Designing a minibinder against E. coli YdiL

The target is the uncharacterized Escherichia coli protein YdiL: MNAYELQALRHIFAMTIDECATWIAQTGDSESWRQWENGKCAIPDRVVEQLLAMRQQRKKHLHAIIEKINNRIGNNTMRFFPDLTAFQRVYPDGNFIDWKIYQSVAAELYAHDLERLC

The starting minibinder is: MTLEEARELLRELRRDPRRARRLYERYASGEGTDRDLKRIFRLYFDGDIPPLELEDAVEAILRREAQ

Backbone model:
Amino acid sequence: MNAYELQALRHIFAMTIDECATWIAQTGDSESWRQWENGKCAIPDRVVEQLLAMRQQRKKHLHAIIEKINNRIGNNTMRFFPDLTAFQRVYPDGNFIDWKIYQSVAAELYAHDLERLC
Amino acid sequence: MTLEEARELLRELRRDPRRARRLYERYASGEGTDRDLKRIFRLYFDGDIPPLELEDAVEAILRREAQ
Repeated sequence: MNAYELQALRHIFAMTIDECATWIAQTGDSESWRQWENGKCAIPDRVVEQLLAMRQQRKKHLHAIIEKINNRIGNNTMRFFPDLTAFQRVYPDGNFIDWKIYQSVAAELYAHDLERLC
Repeated sequence: MTLEEARELLRELRRDPRRARRLYERYASGEGTDRDLKRIFRLYFDGDIPPLELEDAVEAILRREAQ
């Protein structure tokens, strides 16, 4: 994973550098995250592994919902959950990362005219 | 899988997900009238569709069959 791919994933998940330092790197060190995104320092393997796991989970959700849509099941709407509290009311065991993954899937499906958001 | 079996699966998913998987496997192998119910529960158990999307899809199928 290079600096561009790191930054691209952060944008896909709609996360700030501070949020990534807190929830992905789990250090709270936003300056190190900036240095990774500008190519000044190598990205730690544990951070790469976490991001690839998030990308894989996102892909799984996306593909399953597309199959549902392709088989004309349901009404083609998906919840967006504007904050973590709203997400956790439905998914009590869901964390910040789970919420950002879910929200990014909903956003992509809307961007492709596959789901309306509610 | 029957409409009643689908309602049972939704209730059991909240109480005991491991038992719900076993019930799904039994009900999916039986002769039933609704292939969309079999598909949406398969997507949940194998394709990782989120629980709320499963619930909304099952309710849409149940409403369709009530007409």

All structures and binding outcomes here are computed predictions, with no experiment behind them.

What does changing the binder's R to M at position 42 do to target engagement? It probably weakens it. R42, in helix 3, forms a salt bridge with the target's E67, which uncharged methionine cannot do. That loss is a plausible cause, although the mutant cannot be reliably placed on the target. The starting design remains the reference, the best so far, on which the next round builds.

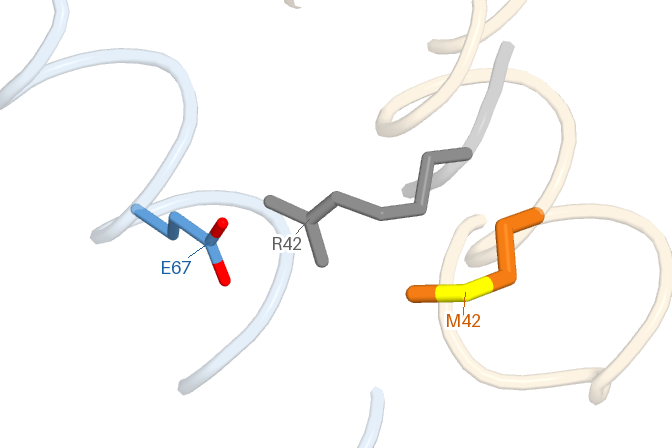
R to M at position 42 beside target E67, with the old side chain gray, the new one orange and the target's residues blue. Throughout, dashed lines are the polar contacts of just the one model drawn; the description keeps to bonds found in a majority of the models.

Should we worry about P to T at position 50, or welcome it? Worry, since binding is predicted to worsen. The binder's P50 sits in the loop before helix 4, against the target's H61, I65 and Y102. The mutant gives no dependable complex, but a small polar side chain may suit this largely nonpolar patch poorly. The mutation is dropped.

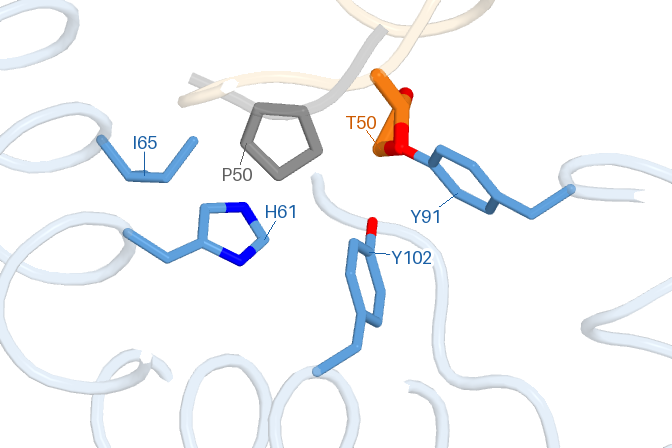
P to T at position 50, with target H61, I65, Y91 and Y102.

Is E to L at position 53 worth making? Probably not, as predicted binding falls. E53, in the binder's helix 4, rests against the target's I65, M78 and Y102 and hydrogen bonds to that tyrosine. Leucine suits greasy neighbours but cannot supply this bond, which may matter, though its own placement is uncertain. The reference keeps E53.

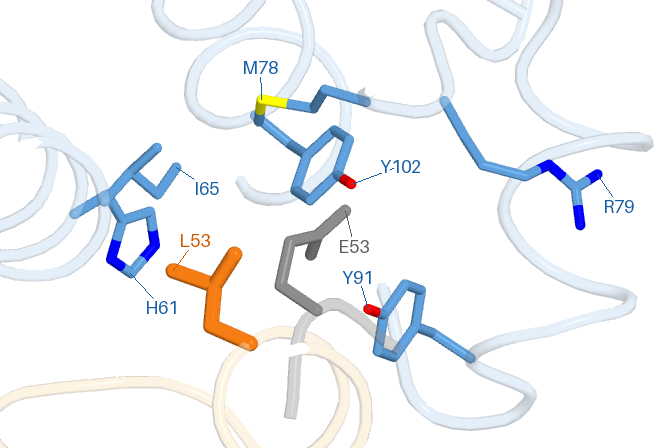
E to L at position 53, with target I65, M78 and Y102.

What follows from P to F at position 50 together with L to D at position 52? Engagement is predicted to strengthen. F50 keeps proline's partners and also reaches the target's M78 and V105. In helix 4, L52 lies against the target's R79, V90 and Y91. D52 gives up V90, keeps the backbone hydrogen bond to Y91, and adds a salt bridge to R79 and hydrogen bonds to Y91 and Y102. Nearby, the binder's E53 trades target Y102 for a salt bridge with K68. Fuller packing and new polar bonds may both help, but their effects cannot be separated. This design becomes the reference.

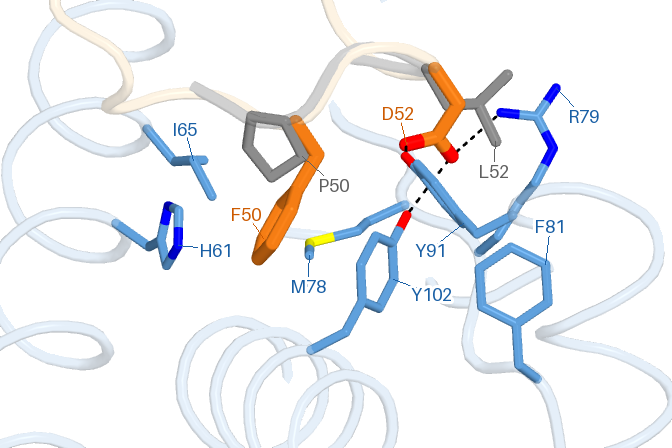
P to F at position 50 and L to D at position 52, with target H61, M78, R79, Y91 and Y102.

Are F to Y at position 50 and D to Y at position 52 grounds for concern or for hope? Concern, because predicted binding drops sharply. Y50 touches the target's Y91 but leaves the nonpolar I65, M78 and V105. Y52 gains the target's F81 and V90 but loses the R79 salt bridge and the hydrogen bonds to Y91. The tyrosines may be hard to accommodate together, and neither is kept.

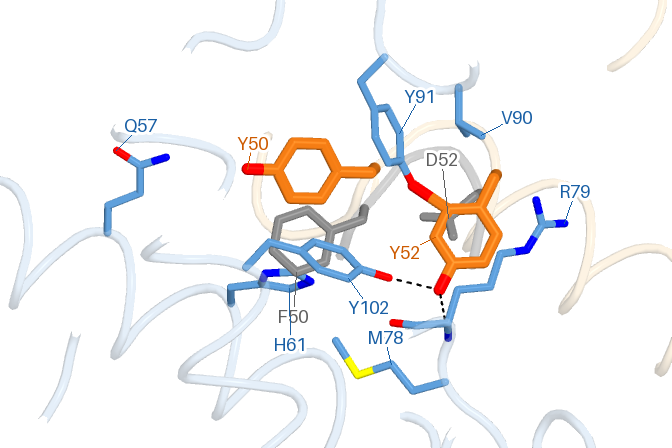
F to Y at position 50 and D to Y at position 52, with target H61, R79, Y91 and Y102.

Would F to P at position 50 with D to F at position 52 pay off? Probably not, as a large fall in binding is predicted. No trustworthy complex emerges, but the pair removes both the ring that reaches target M78 and the charge that pairs with target R79. The reference stands.

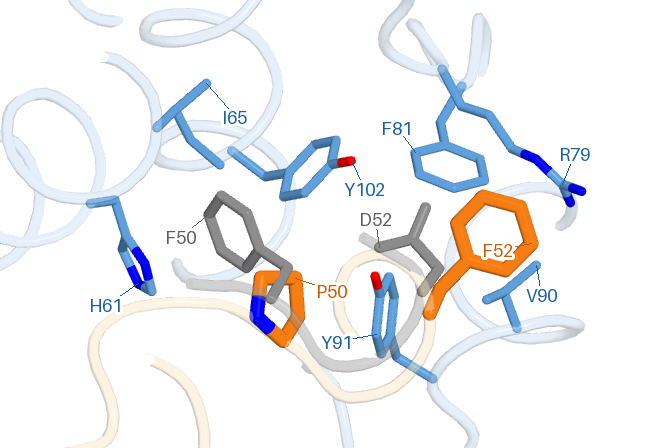
F to P at position 50 and D to F at position 52, with target I65, R79, Y91 and Y102.

How does D to T at position 48 affect engagement? It is expected to weaken. Like aspartate, threonine in this loop touches the target's A64 and makes a backbone hydrogen bond to H61. It adds contact with target K60, while the binder's I49 slips off A64. These small shifts do not clearly explain the result. D48 stays in the reference.

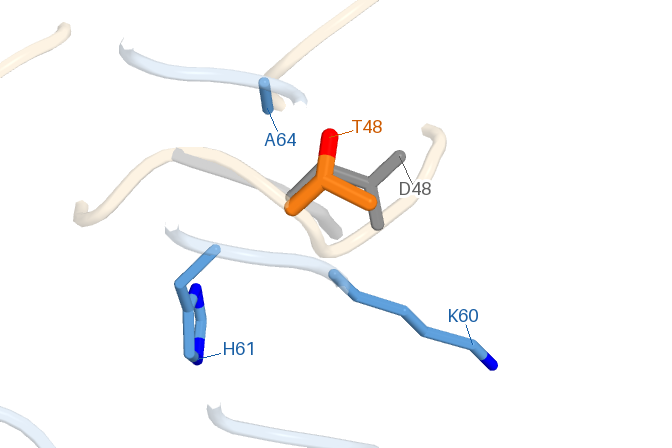
D to T at position 48, with target K60, H61 and A64.

Is it risky or safe to combine D to Q at position 48, F to L at position 50 and D to E at position 52? Risky, with much weaker binding predicted and no reliable placement. The mutations look conservative, yet they remove a loop charge, shrink the side chain facing target I65 and lengthen the acid paired with target R79. Any could be responsible, and all are discarded.

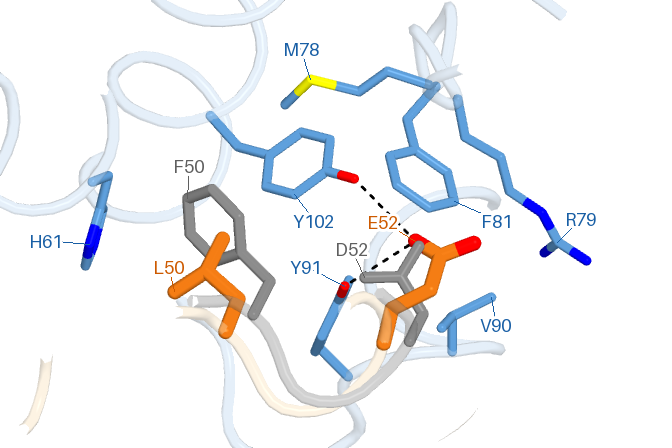
F to L at position 50 and D to E at position 52, with target M78, R79, Y91 and Y102.

Is I to F at position 40 plus F to T at position 50 worthwhile? Probably not, since modelled binding falls steeply. I40, in helix 3, rests on the target's K68 and I73, where a ring may be too bulky, while threonine offers much less nonpolar surface than F50. The new contacts are too uncertain to test either idea. The reference is unchanged.

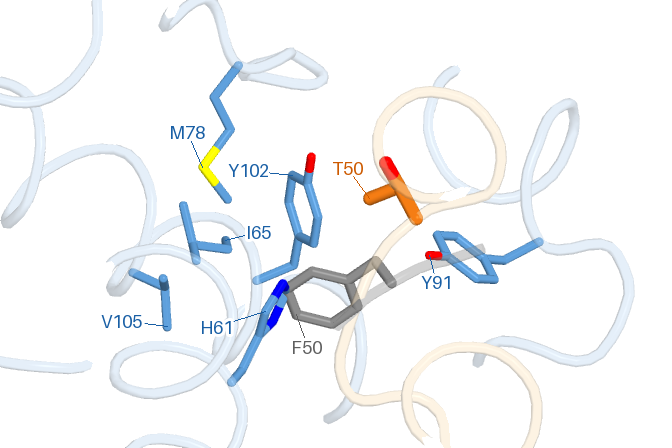
F to T at position 50, with target I65, M78, Y102 and V105.

What should we expect from R to F at position 39 with F to V at position 50? Probably much weaker engagement in the model, which finds no convincing arrangement. R39, in helix 3, makes a salt bridge to the target's E67 and a hydrogen bond to N71. Phenylalanine can make neither, and valine lacks the reach of F50. Neither mutation carries forward.

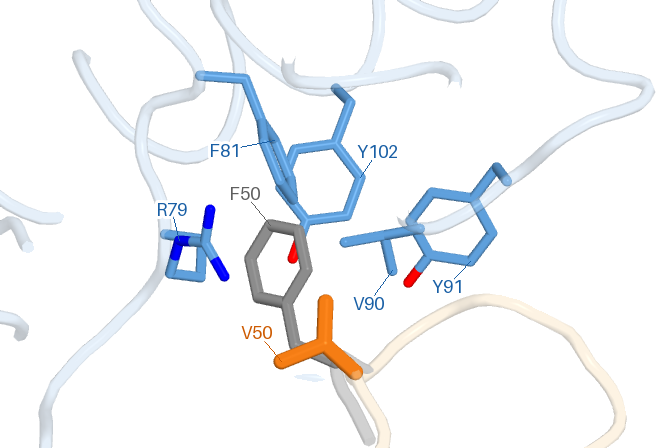
F to V at position 50, with the old binder laid onto the new pose near target R79, Y91 and Y102.

Should Y to L at position 27 with L to R at position 43 worry or encourage us? It should worry us, as binding is predicted to worsen greatly. Y27, in helix 2, has no steady target contact, whereas L43, in helix 3, lies against the target's A64, E67 and K68. Arginine may fit badly there, or losing Y27 may disturb the binder's fold. Without a dependable complex the cause stays open, and the reference holds.

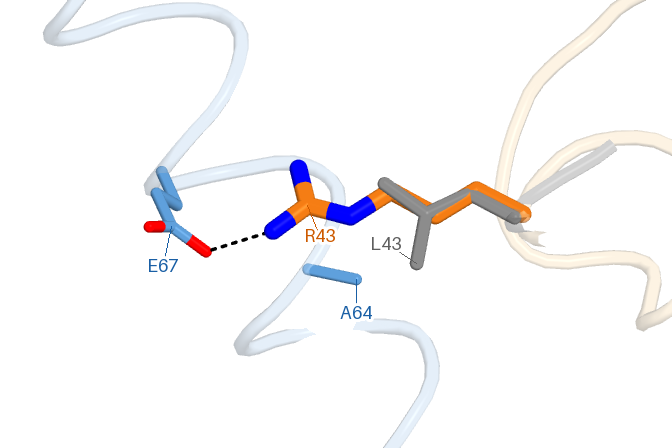
L to R at position 43, with the old binder laid onto the new pose near target A64 and E67.

Are D to A at position 48, D to F at position 52 and A to F at position 60 worth trying together? Probably yes, as a gain in binding is predicted. A48 touches the target's K60 and loses the backbone bond to H61. F52 exchanges aspartate's polar bonds for packing among the target's F81, F87, V90, Y91 and Y102. In helix 4, A60 only grazes target G74, whereas F60 covers I73 and G74. Added nonpolar contact may explain the gain, but F52 also appears in an earlier losing round, so context seems to matter. All three mutations enter the reference.

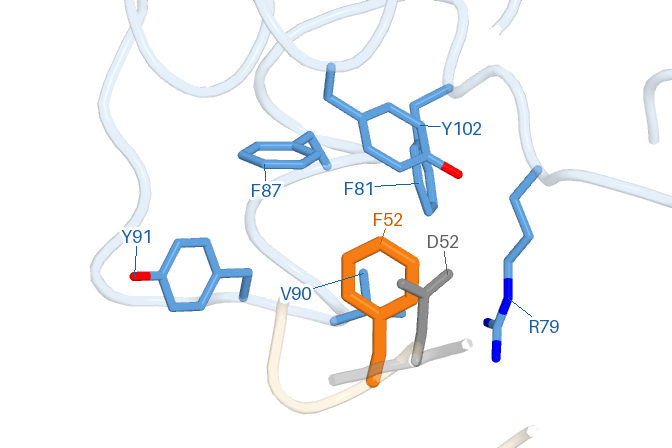
D to F at position 52, with target F81, F87, V90, Y91 and Y102.

What is the consequence of F to H at position 52? Stronger engagement is predicted. Histidine keeps a ring against the target's F81, Y91 and Y102, trades F87 and V90 for R79, and restores hydrogen bonds to Y91 and Y102. The binder's E53 also regains its bond to target Y102, and F60 reaches target N75. This mutation stands alone, suggesting that the site favors a compact ring that can also hydrogen bond. H52 joins the reference.

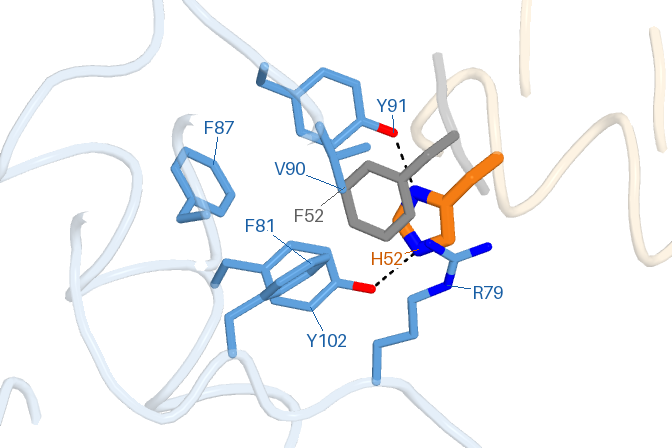
F to H at position 52, with target R79, F81, Y91 and Y102.

Is H to D at position 52 with F to K at position 60 a hazard or a help? A hazard, with a large predicted loss of binding. D52 keeps the tyrosine hydrogen bonds and forms a salt bridge with target R79, but loses F81. The new lysine hydrogen bonds to the target's G74 backbone and N75, but leaves I73. The added polar bonds apparently fail to replace the packing of the rings, so the reference keeps both rings.

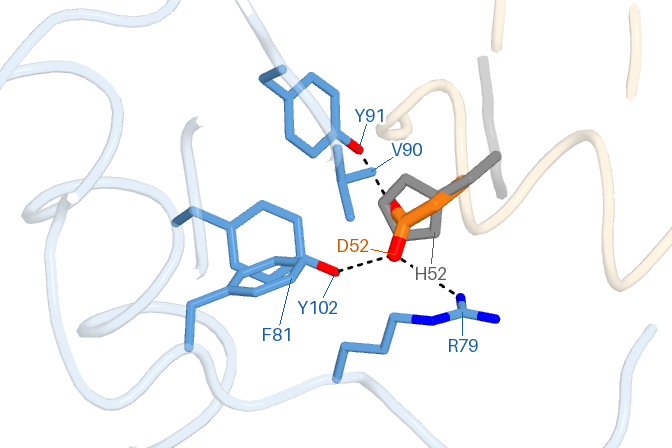
H to D at position 52, with target R79, F81, Y91 and Y102.

Is there value in R to L at position 39, L to N at position 43 and G to Q at position 47? Probably not, as computed binding is far weaker. L39 still touches target E67 but loses the salt bridge and the bond to N71. N43 hydrogen bonds to E67, and Q47, replacing a loop glycine that merely brushes target K60, makes a backbone bond to target Q57. Further away, the binder's H52 loses hydrogen bonds to the target's tyrosines, suggesting that the disturbance spreads. None is retained.

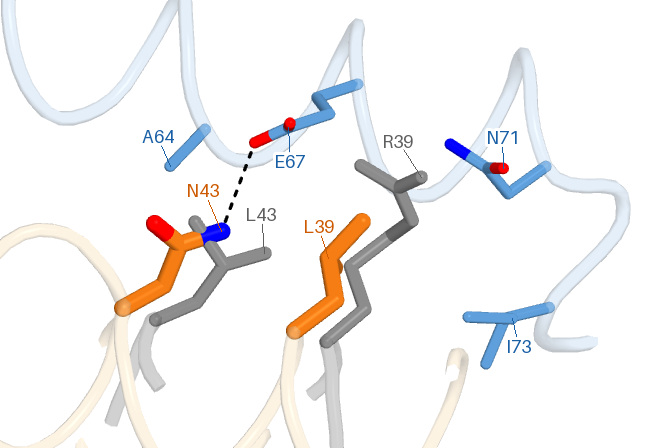
R to L at position 39 and L to N at position 43, with target A64, E67, N71 and I73.

Should we be wary or hopeful about L to H at position 43, G to W at position 47 and A to H at position 48? Wary, because binding is predicted to suffer badly. The mutations put a polar ring where leucine meets target A64, and bulky rings in the loop beside target K60. Crowding or loss of glycine's flexibility could be to blame, though the modelled placement is unreliable. The reference stays.

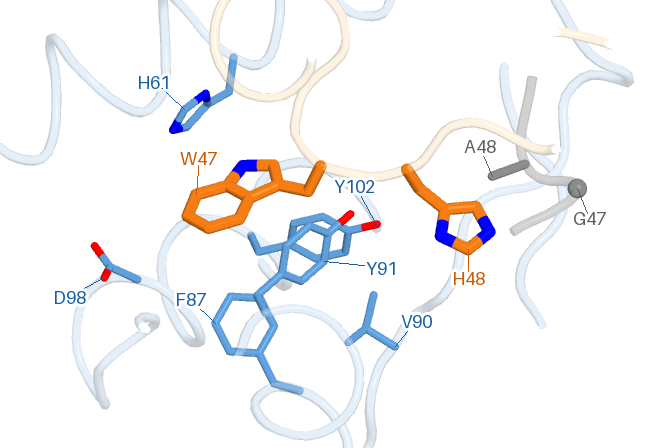
G to W at position 47 and A to H at position 48, with the old binder laid onto the new pose near target H61, Y91 and Y102.

Do F to T at position 50, H to Q at position 52 and F to L at position 60 earn a place? Probably not, since predicted binding falls a long way. They strip away the rings that meet the target's tyrosines and its I73 loop. Lost packing is a reasonable guess, but no credible complex confirms it. All are set aside.

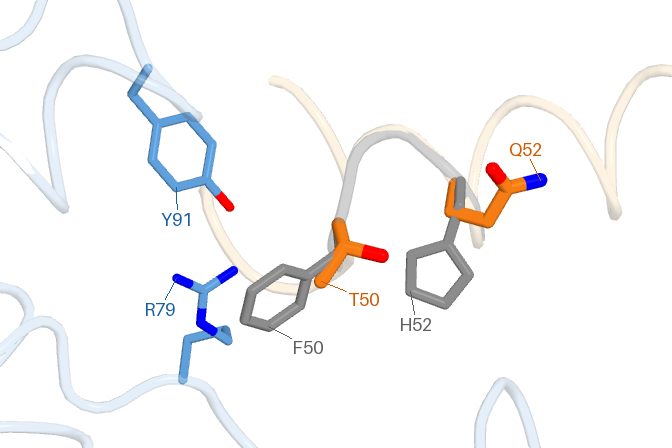
F to T at position 50 and H to Q at position 52, with the old binder laid onto the new pose near target R79 and Y91.

How does engagement respond to F to P at position 50, P to L at position 51 and H to F at position 52? It is predicted to weaken. P50 loses the target's H61, and L51, at the start of helix 4, gives up proline's contact with target Y91. F52 adds the target's F87 and V90 but lacks histidine's hydrogen bonds, which fits the earlier direct comparison, though any of these mutations may contribute. The reference is kept.

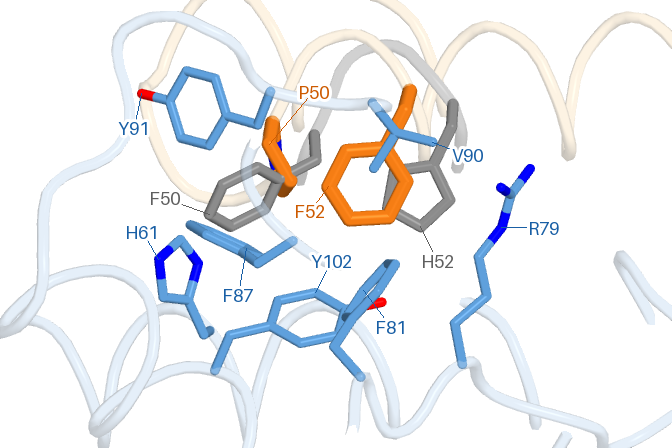
F to P at position 50 and H to F at position 52, with target H61, F87, V90, Y91 and Y102.

The best design carries D to A at position 48, P to F at position 50, L to H at position 52 and A to F at position 60. Its interface is confidently modelled, and it is predicted to bind far better than the start: MTLEEARELLRELRRDPRRARRLYERYASGEGTDRDLKRIFRLYFDGAIFPHELEDAVEFILRREAQ

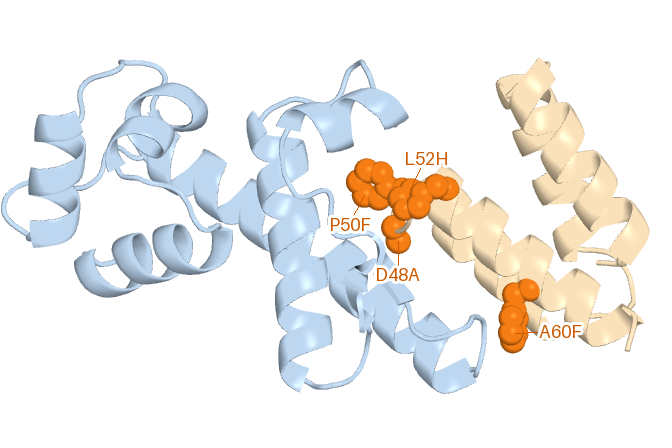
The final complex, with the target pale blue, the binder pale orange and the side chains that differ from the start as orange spheres.

The predictions favor a binder that combines ring packing with hydrogen bonds around the target's Y91 and Y102. Histidine at binder position 52 has the most direct support, flanked by phenylalanine at 50, proline at 51 and a hydrogen-bonding glutamate at 53. Phenylalanine at 60 covers the target's loop from I73 to N75, although both phenylalanines arrive alongside other mutations. On helix 3, the predictions favor arginines at 39 and 42 facing target E67, with aliphatic side chains at 40 and 43 against target K68 and A64.

Designs fare worse in the predictions when they remove those arginines, make position 43 polar, put leucine at 53, load positions 47 and 48 with bulky side chains or replace F50, H52 or F60. Much of this evidence comes from combined mutations, so it applies more firmly to those combinations than to each residue alone.